User: The target is a RelE/ParE-family toxin from Chitinophagaceae, from a type II toxin-antitoxin system. Its site poses a mixed problem: a greasy patch sits beside positive, negative and polar groups, so a binder has to bury oil while pairing off charge. The starting sequences are below. How does the first design meet the problem?

Target: MIVRWSKRAQSELQLAYDYIKLDSSQNAEKVKDKLISRTETLAAFPEIYPLDKYKINNRGRYRAFVLYHYRISYKVMKDAVLIVRLRHTSMSPLSY
Starting binder: QSDRRYLIRFYQRIQKSKSPKKARKIVEAFAKRMDFSKREAKRLEKAVEKLLSGKGKKFKLLQ

Reply: With three helices. These are computer predictions throughout, structures and outcomes alike, ranked by a model's own view of the interface; nothing here is measured. Binder F10, Y11, L44, A47, V48 and L51 gather around target F45, while L7 and F30 pack on target T41. Binder E40 forms a salt bridge with target R38 and a hydrogen bond to target Y49. Binder R43 lies against target I48 and P50, and binder D3 hydrogen-bonds to target S37.

User: Take three mutations together: R to K at position 4 and L to A at position 7, both in helix 1, and F to E at position 36, in the loop after helix 2. What happens?

Reply: A large predicted loss, so the starting design remains the working design. L7 packs on target T41 and F36 on target R38 and T41, but the model finds no dependable placement for the new version. Trimming L7 and putting a charge at 36 probably cost greasy contact, though the three mutations can't be separated.

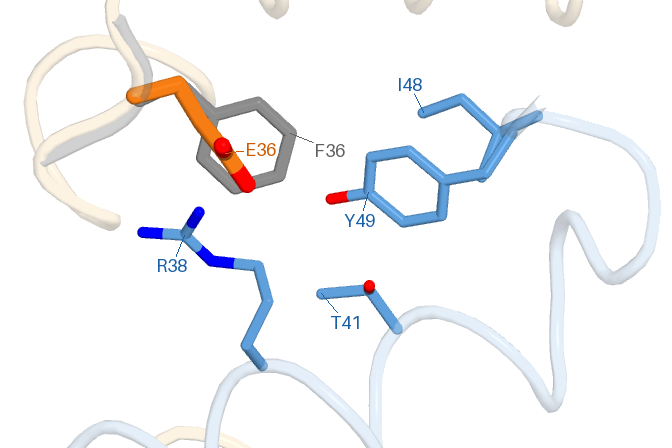
F to E at position 36, laid onto the earlier pose: old side chain gray, new one orange, target R38, T41, I48 and Y49 blue. Here and below, any dashes link polar atoms that lie close in one sampled model; only those that persist from model to model count as bonds in the text.

User: Next, F to R at position 10 in helix 1, F to L at position 30 in helix 2, and K to L at position 60 in the tail.

Reply: This design scores below the working design, which stays. F10 packs on target F45, and R10 finds no lasting partner. L30 gives up target T41 for a glancing touch on F45, and position 60 loses its backbone hydrogen bond to target M1. F36 gains packing on target I48. A likely factor is the charged side chain replacing an aromatic one beside F45, but the set is judged as a whole.

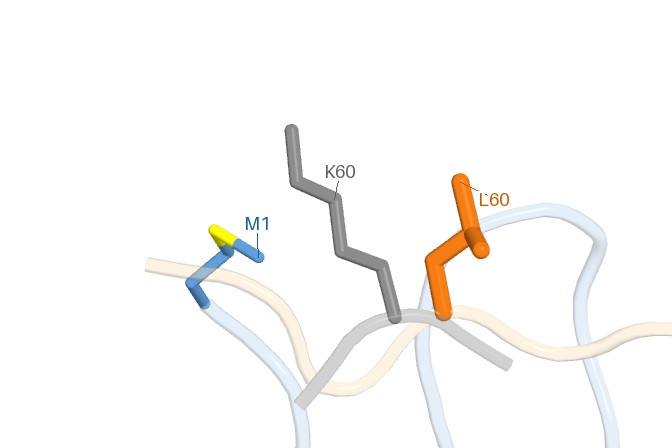
K to L at position 60, with target M1.

User: What about a single mutation, G to A at position 54, late in helix 3 and away from the target?

Reply: It comes out ahead in the prediction, and A54 is carried forward. Neither residue touches the target. Elsewhere, binder K50 gains a salt bridge with target E47, while F59 loses its packing on target M1 and P46. Alanine generally suits a helix better than glycine, so a steadier helix 3 may be the reason.

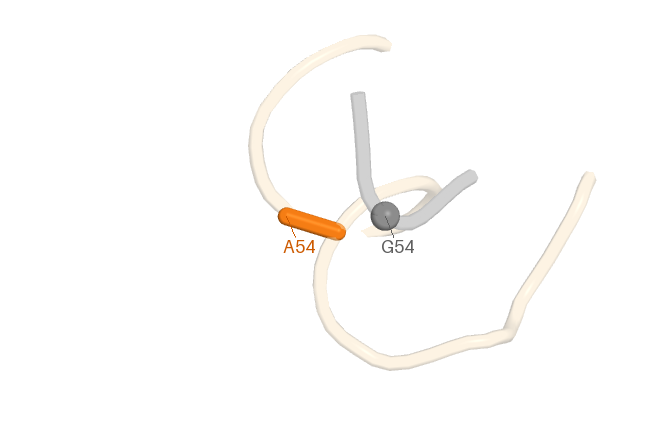
G to A at position 54, with no target residue close enough to draw.

User: On that new working design, try R to Y at position 4, Y to F at position 11, E to R at position 40 and L to D at position 51.

Reply: The set is predicted to destabilize the complex badly, and none of it is kept. Binder E40 pairs with target R38, so R40 would set positive against positive. D51 would put a charge where L51 packs on target F45. Either could contribute, but the model offers no reliable pose to check.

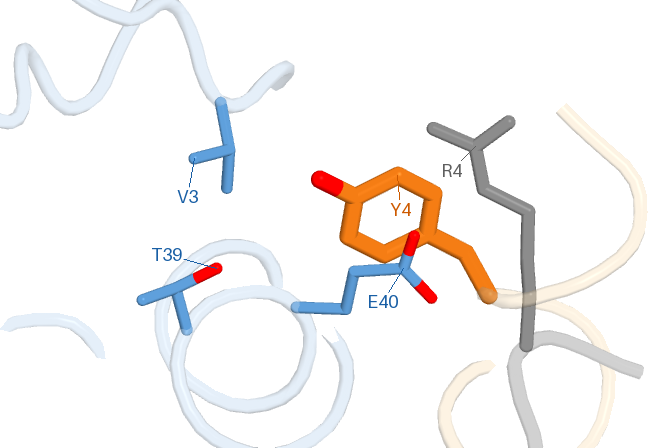
R to Y at position 4, laid onto the earlier pose, with target V3, T39 and E40.

User: Another set of four: R to K at position 4, F to Y at position 10, E to W at position 40 and R to V at position 43.

Reply: Again a large predicted loss, and the working design is unchanged. W40 cannot replace the negative charge that E40 offers target R38, and V43 is much shorter than the R43 that packs on target I48, Y49 and P50. Those are plausible causes, not isolated ones, and the new interface isn't predicted clearly enough to read.

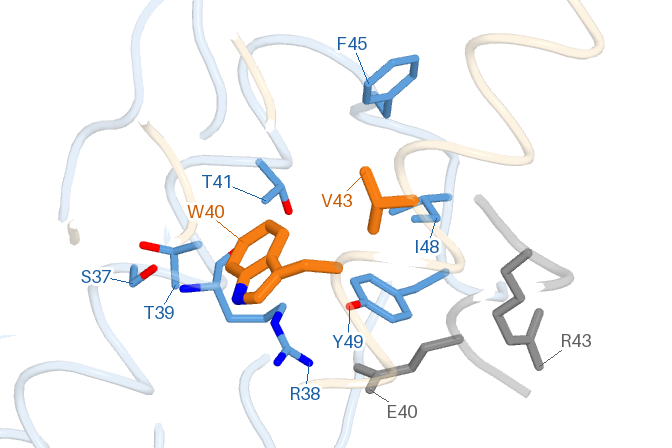
E to W at position 40 and R to V at position 43, laid onto the earlier pose, with target S37, R38, T39, T41, F45, I48 and Y49.

User: Now M to H alone at position 34, at the end of helix 2.

Reply: H34 scores far below M34 here, so M34 stays. The backbone hydrogen bond from position 34 to target R38 survives the change. The one listed loss is D3's packing on target S37, which seems too little to explain a drop of this size.

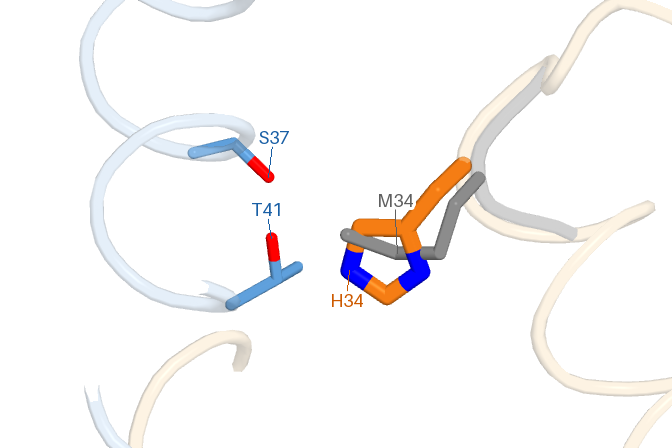
M to H at position 34, with target S37 and T41.

User: And E to K alone at position 40, in helix 3?

Reply: It is predicted to impair binding severely, and E40 stays. This time one mutation carries the whole result. E40 makes a salt bridge with target R38 and also engages target Y49; K40 would bring a second positive charge to R38. Repulsion is the natural inference, though the model gives no trustworthy pose for the variant.

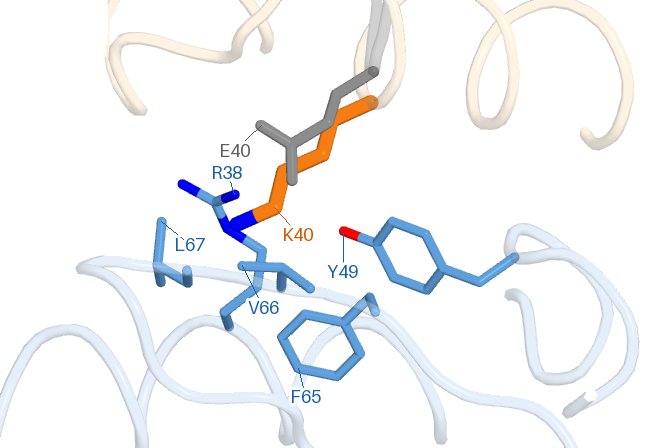
E to K at position 40, laid onto the earlier pose, with target R38, Y49, F65, V66 and L67.

User: Then Q to R at position 12 in helix 1, R to E at position 33 in helix 2 and A to S at position 47 in helix 3.

Reply: A predicted loss, so all three are left out. The contacts don't say why: S47 still packs on target F45, E33 just grazes target K34, R12 touches nothing lasting, and M34 even gains packing on target S37.

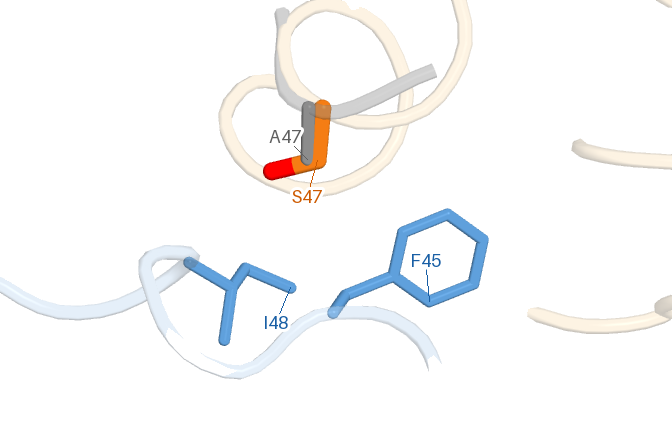
A to S at position 47, with target F45 and I48.

User: Consider D to P at position 3, at the start of helix 1, with R to E at position 33 and K to H at position 58 in the tail.

Reply: This design comes out behind in the prediction, and the working design holds. P3 still packs on target S37 but loses the hydrogen bond D3 made to it. That may count against the set, while positions 33 and 58 have no lasting target contact before or after.

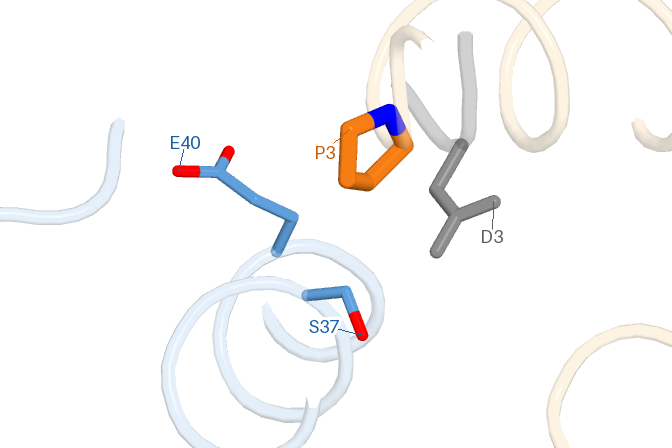
D to P at position 3, with target S37 and E40.

User: Next come F to Y at position 30, E to D at position 40 and A to S at position 47.

Reply: Together they are predicted to improve binding, and all three join A54 in the working design. Y30 gains a hydrogen bond to target T41, where F30 only packed. D40 keeps the salt bridge with target R38 and the packing on Y49, though not the hydrogen bond to Y49. S47 still packs on target F45. The new polar contact at 30 is a reasonable explanation, but the mutations aren't tested apart.

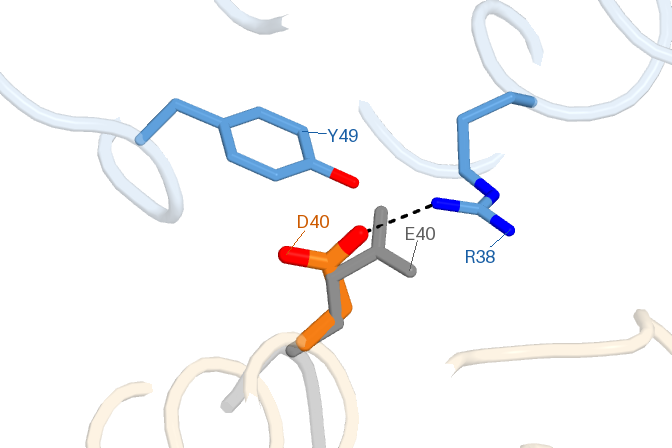
E to D at position 40, with target R38 and Y49.

User: In this working design, what does R to Y at position 4 do by itself?

Reply: It brings a large predicted loss, and R4 stays. R4 now forms a salt bridge with target E40; Y4 has no charge to offer and packs on target R38 instead. The binder also settles into a different pose, so losing that charge pair is probably part of the cost.

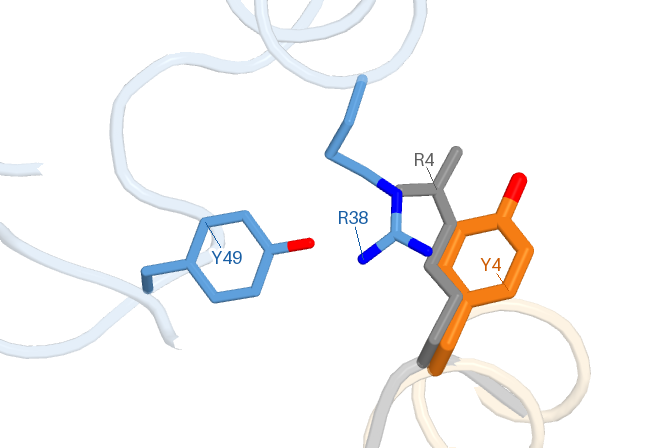
R to Y at position 4, the old binder laid onto the new pose, with target R38 and Y49.

User: Try L to H at position 7, F to K at position 10, D to E at position 35 in the loop after helix 2, and L to N at position 51.

Reply: The set scores below the working design and is dropped. H7 trades target T41 and A44 for E40, K10 loses target F45, and N51 only skims F45. E35 keeps its salt bridge with target K34 but not the backbone hydrogen bond to R38. Some packing appears elsewhere, including Y30 on F45. Polar groups replacing greasy ones around F45 probably hurt.

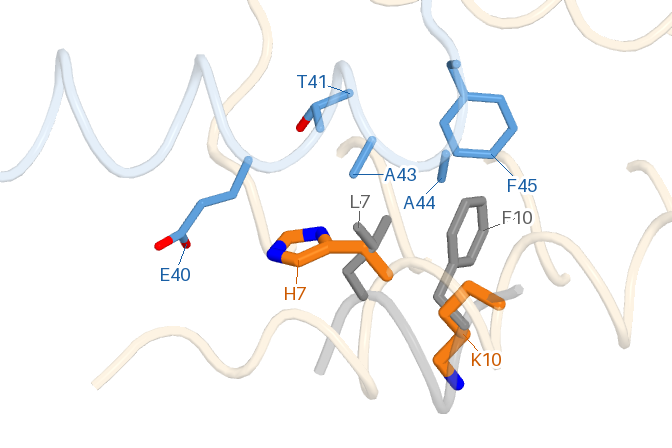
L to H at position 7 and F to K at position 10, with target E40, T41, A43, A44 and F45.

User: Now Q to M at position 1, D to P at position 3, M to H at position 34 and K to H at position 58.

Reply: This design comes out ahead in the prediction, and all four mutations are carried forward. P3 packs on target S37 and E40, and H34 packs on S37 while its backbone hydrogen-bonds to target R38. D35 also gains packing on target Y68, though K50 loses its salt bridge with E47. H34 fared badly alone in an earlier background, so its effect seems to depend on its surroundings; the contacts don't reveal which change matters most.

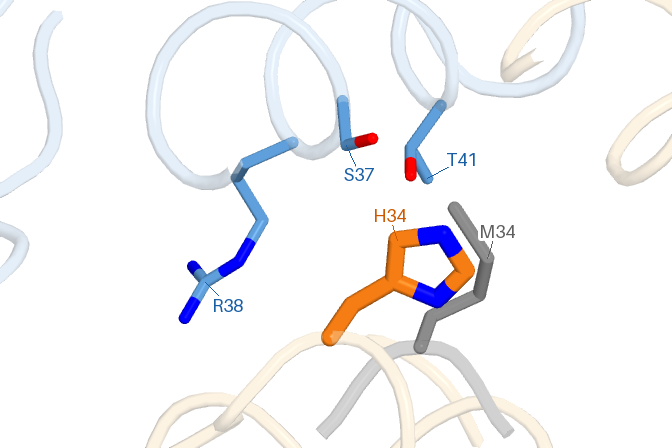
M to H at position 34, with target S37, R38 and T41.

User: On that basis, take Y to S at position 30, S to A at position 37 in the loop before helix 3, D to W at position 40 and V to S at position 48 in helix 3.

Reply: A steep predicted loss, and none is kept. D40 pairs with target R38, V48 packs on target F45, and Y30 both packs on and hydrogen-bonds to target T41. W40 removes the charge and S48 the greasy surface, which may explain much of it, but the predicted placement is too uncertain to confirm this.

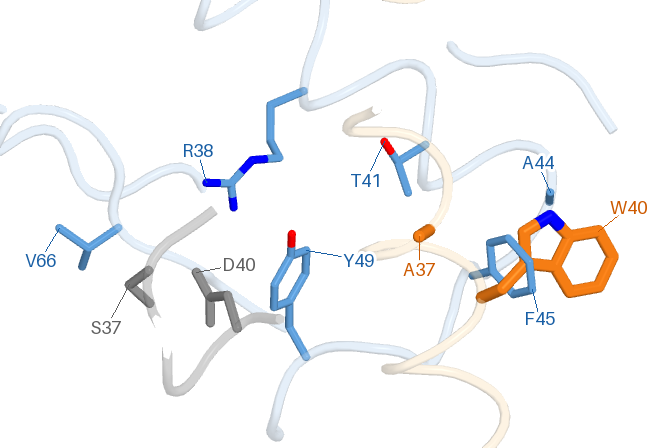
D to W at position 40 and S to A at position 37, laid onto the earlier pose, with target R38, T41, A44, F45, Y49 and V66.

User: What of S to A at position 53, in helix 3?

Reply: The prediction is essentially level, and S53 stays. Neither side chain reaches the target, which fits the absence of any clear effect.

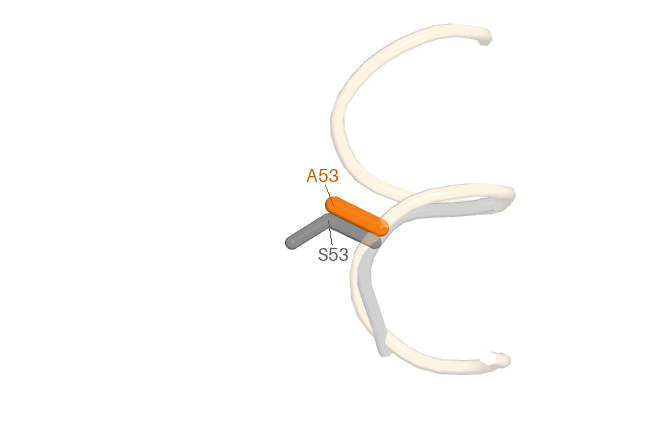
S to A at position 53, with no target residue close enough to draw.

User: And S to T at position 19, in the loop after helix 1?

Reply: No real change is predicted here either, so the working design keeps S19. This position also lies away from the target, and the mutation is a small one.

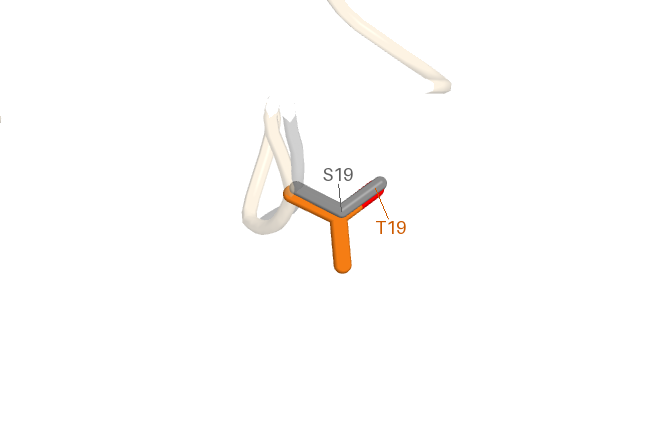
S to T at position 19, with no target residue close enough to draw.

User: Then R to L at position 4, F to Y at position 36, R to L at position 43 and L to F at position 51.

Reply: Together they are predicted to destabilize the complex strongly, and they are discarded. L4 cannot keep the salt bridge with target E40, L43 holds target Y49 but loses I48 and P50, and the larger F51 barely meets F45. Y36 still packs on target R38. The lost charge pair at 4 is a likely contributor, not a proven one.

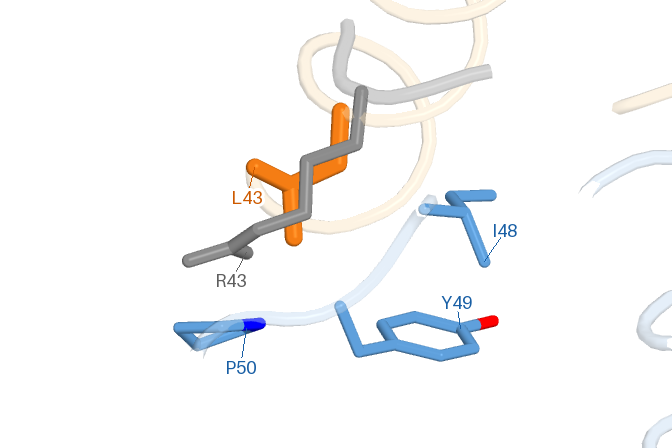
R to L at position 43, with target I48, Y49 and P50.

User: Another combination: L to Y at position 7, Q to K at position 15 in helix 1, R to L at position 43 and S to A at position 53.

Reply: It scores far below the working design, which stands. Yet Y7 gains contact, packing on target E40, T41, A43 and A44 and hydrogen-bonding to the backbone of A44. Against that, L43 loses target P50, P3 loses E40, and H34 loses its backbone hydrogen bond to R38. The contacts don't settle why the drop is so large.

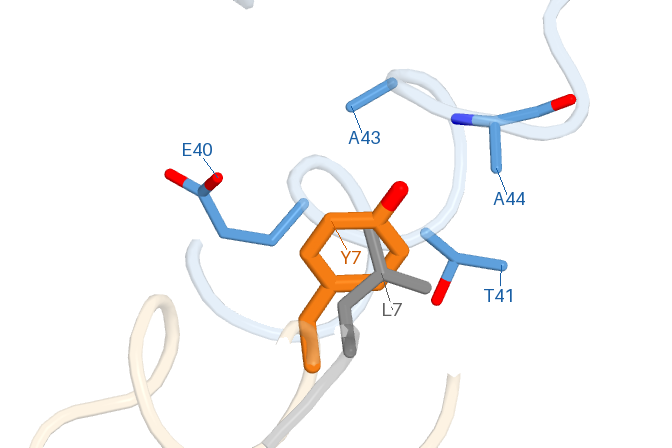
L to Y at position 7, with target E40, T41, A43 and A44.

User: Last, R to E at position 33, R to L at position 43 and L to M at position 51.

Reply: This one is predicted to be about even, so the working design is kept. M51, still greasy, packs on target F45 as L51 does. The backbone of position 33 still hydrogen-bonds to target K34. L43 keeps only target Y49, and D35 loses its salt bridge with K34, yet the set shows no clear penalty.

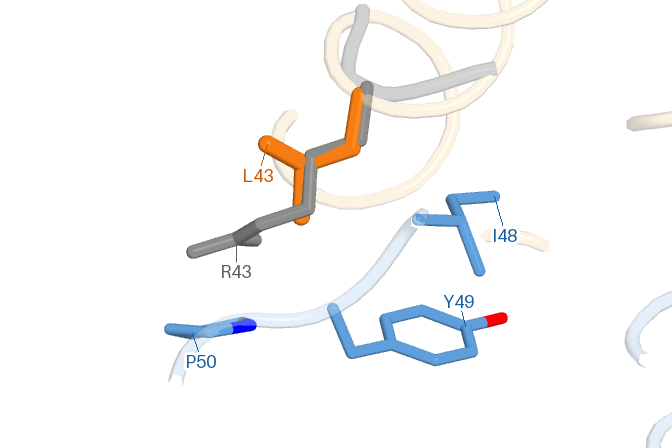
R to L at position 43, with target I48, Y49 and P50.

User: Which design finishes best, and what does it carry?

Reply: The one with M1, P3, Y30, H34, D40, S47, A54 and H58, a large predicted gain over the start.

Final binder: MSPRRYLIRFYQRIQKSKSPKKARKIVEAYAKRHDFSKRDAKRLEKSVEKLLSAKGKHFKLLQ

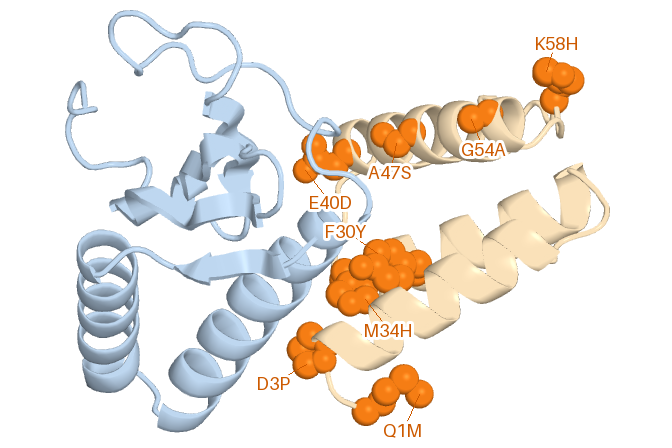
The whole final complex, target pale blue and binder pale orange, with side chains that differ from the start as orange spheres.

User: So what does this target want from a binder?

Reply: The predictions favor greasy side chains around target F45: F10, L44, V48 and L51, with small S47 fitting among them. At 51, M is tolerated within a level set, while D, N and F appear only in losing ones. L7 belongs against target T41, A43 and A44; A, H and Y there all sit in losing sets.

Charge must match. Position 40 wants an acid facing target R38: K alone is very costly, and R and W fail in company. Position 4 favors R facing target E40: Y alone is very costly, and K and L occur only in losing sets.

Y30 suits target T41, and D35 offers both charge and backbone contacts to K34 and R38, though its salt bridge seems dispensable. R43 covers target I48, Y49 and P50, but L there ranges from level to heavy loss depending on its companions. P3 and H34 also depend on context, so they are best tested together.

Away from the interface, A54 helps by itself, while changes at 19 and 53 do little. Above all, the predictions advise against reversing the charge at 40, giving up R4, or putting charged groups against F45.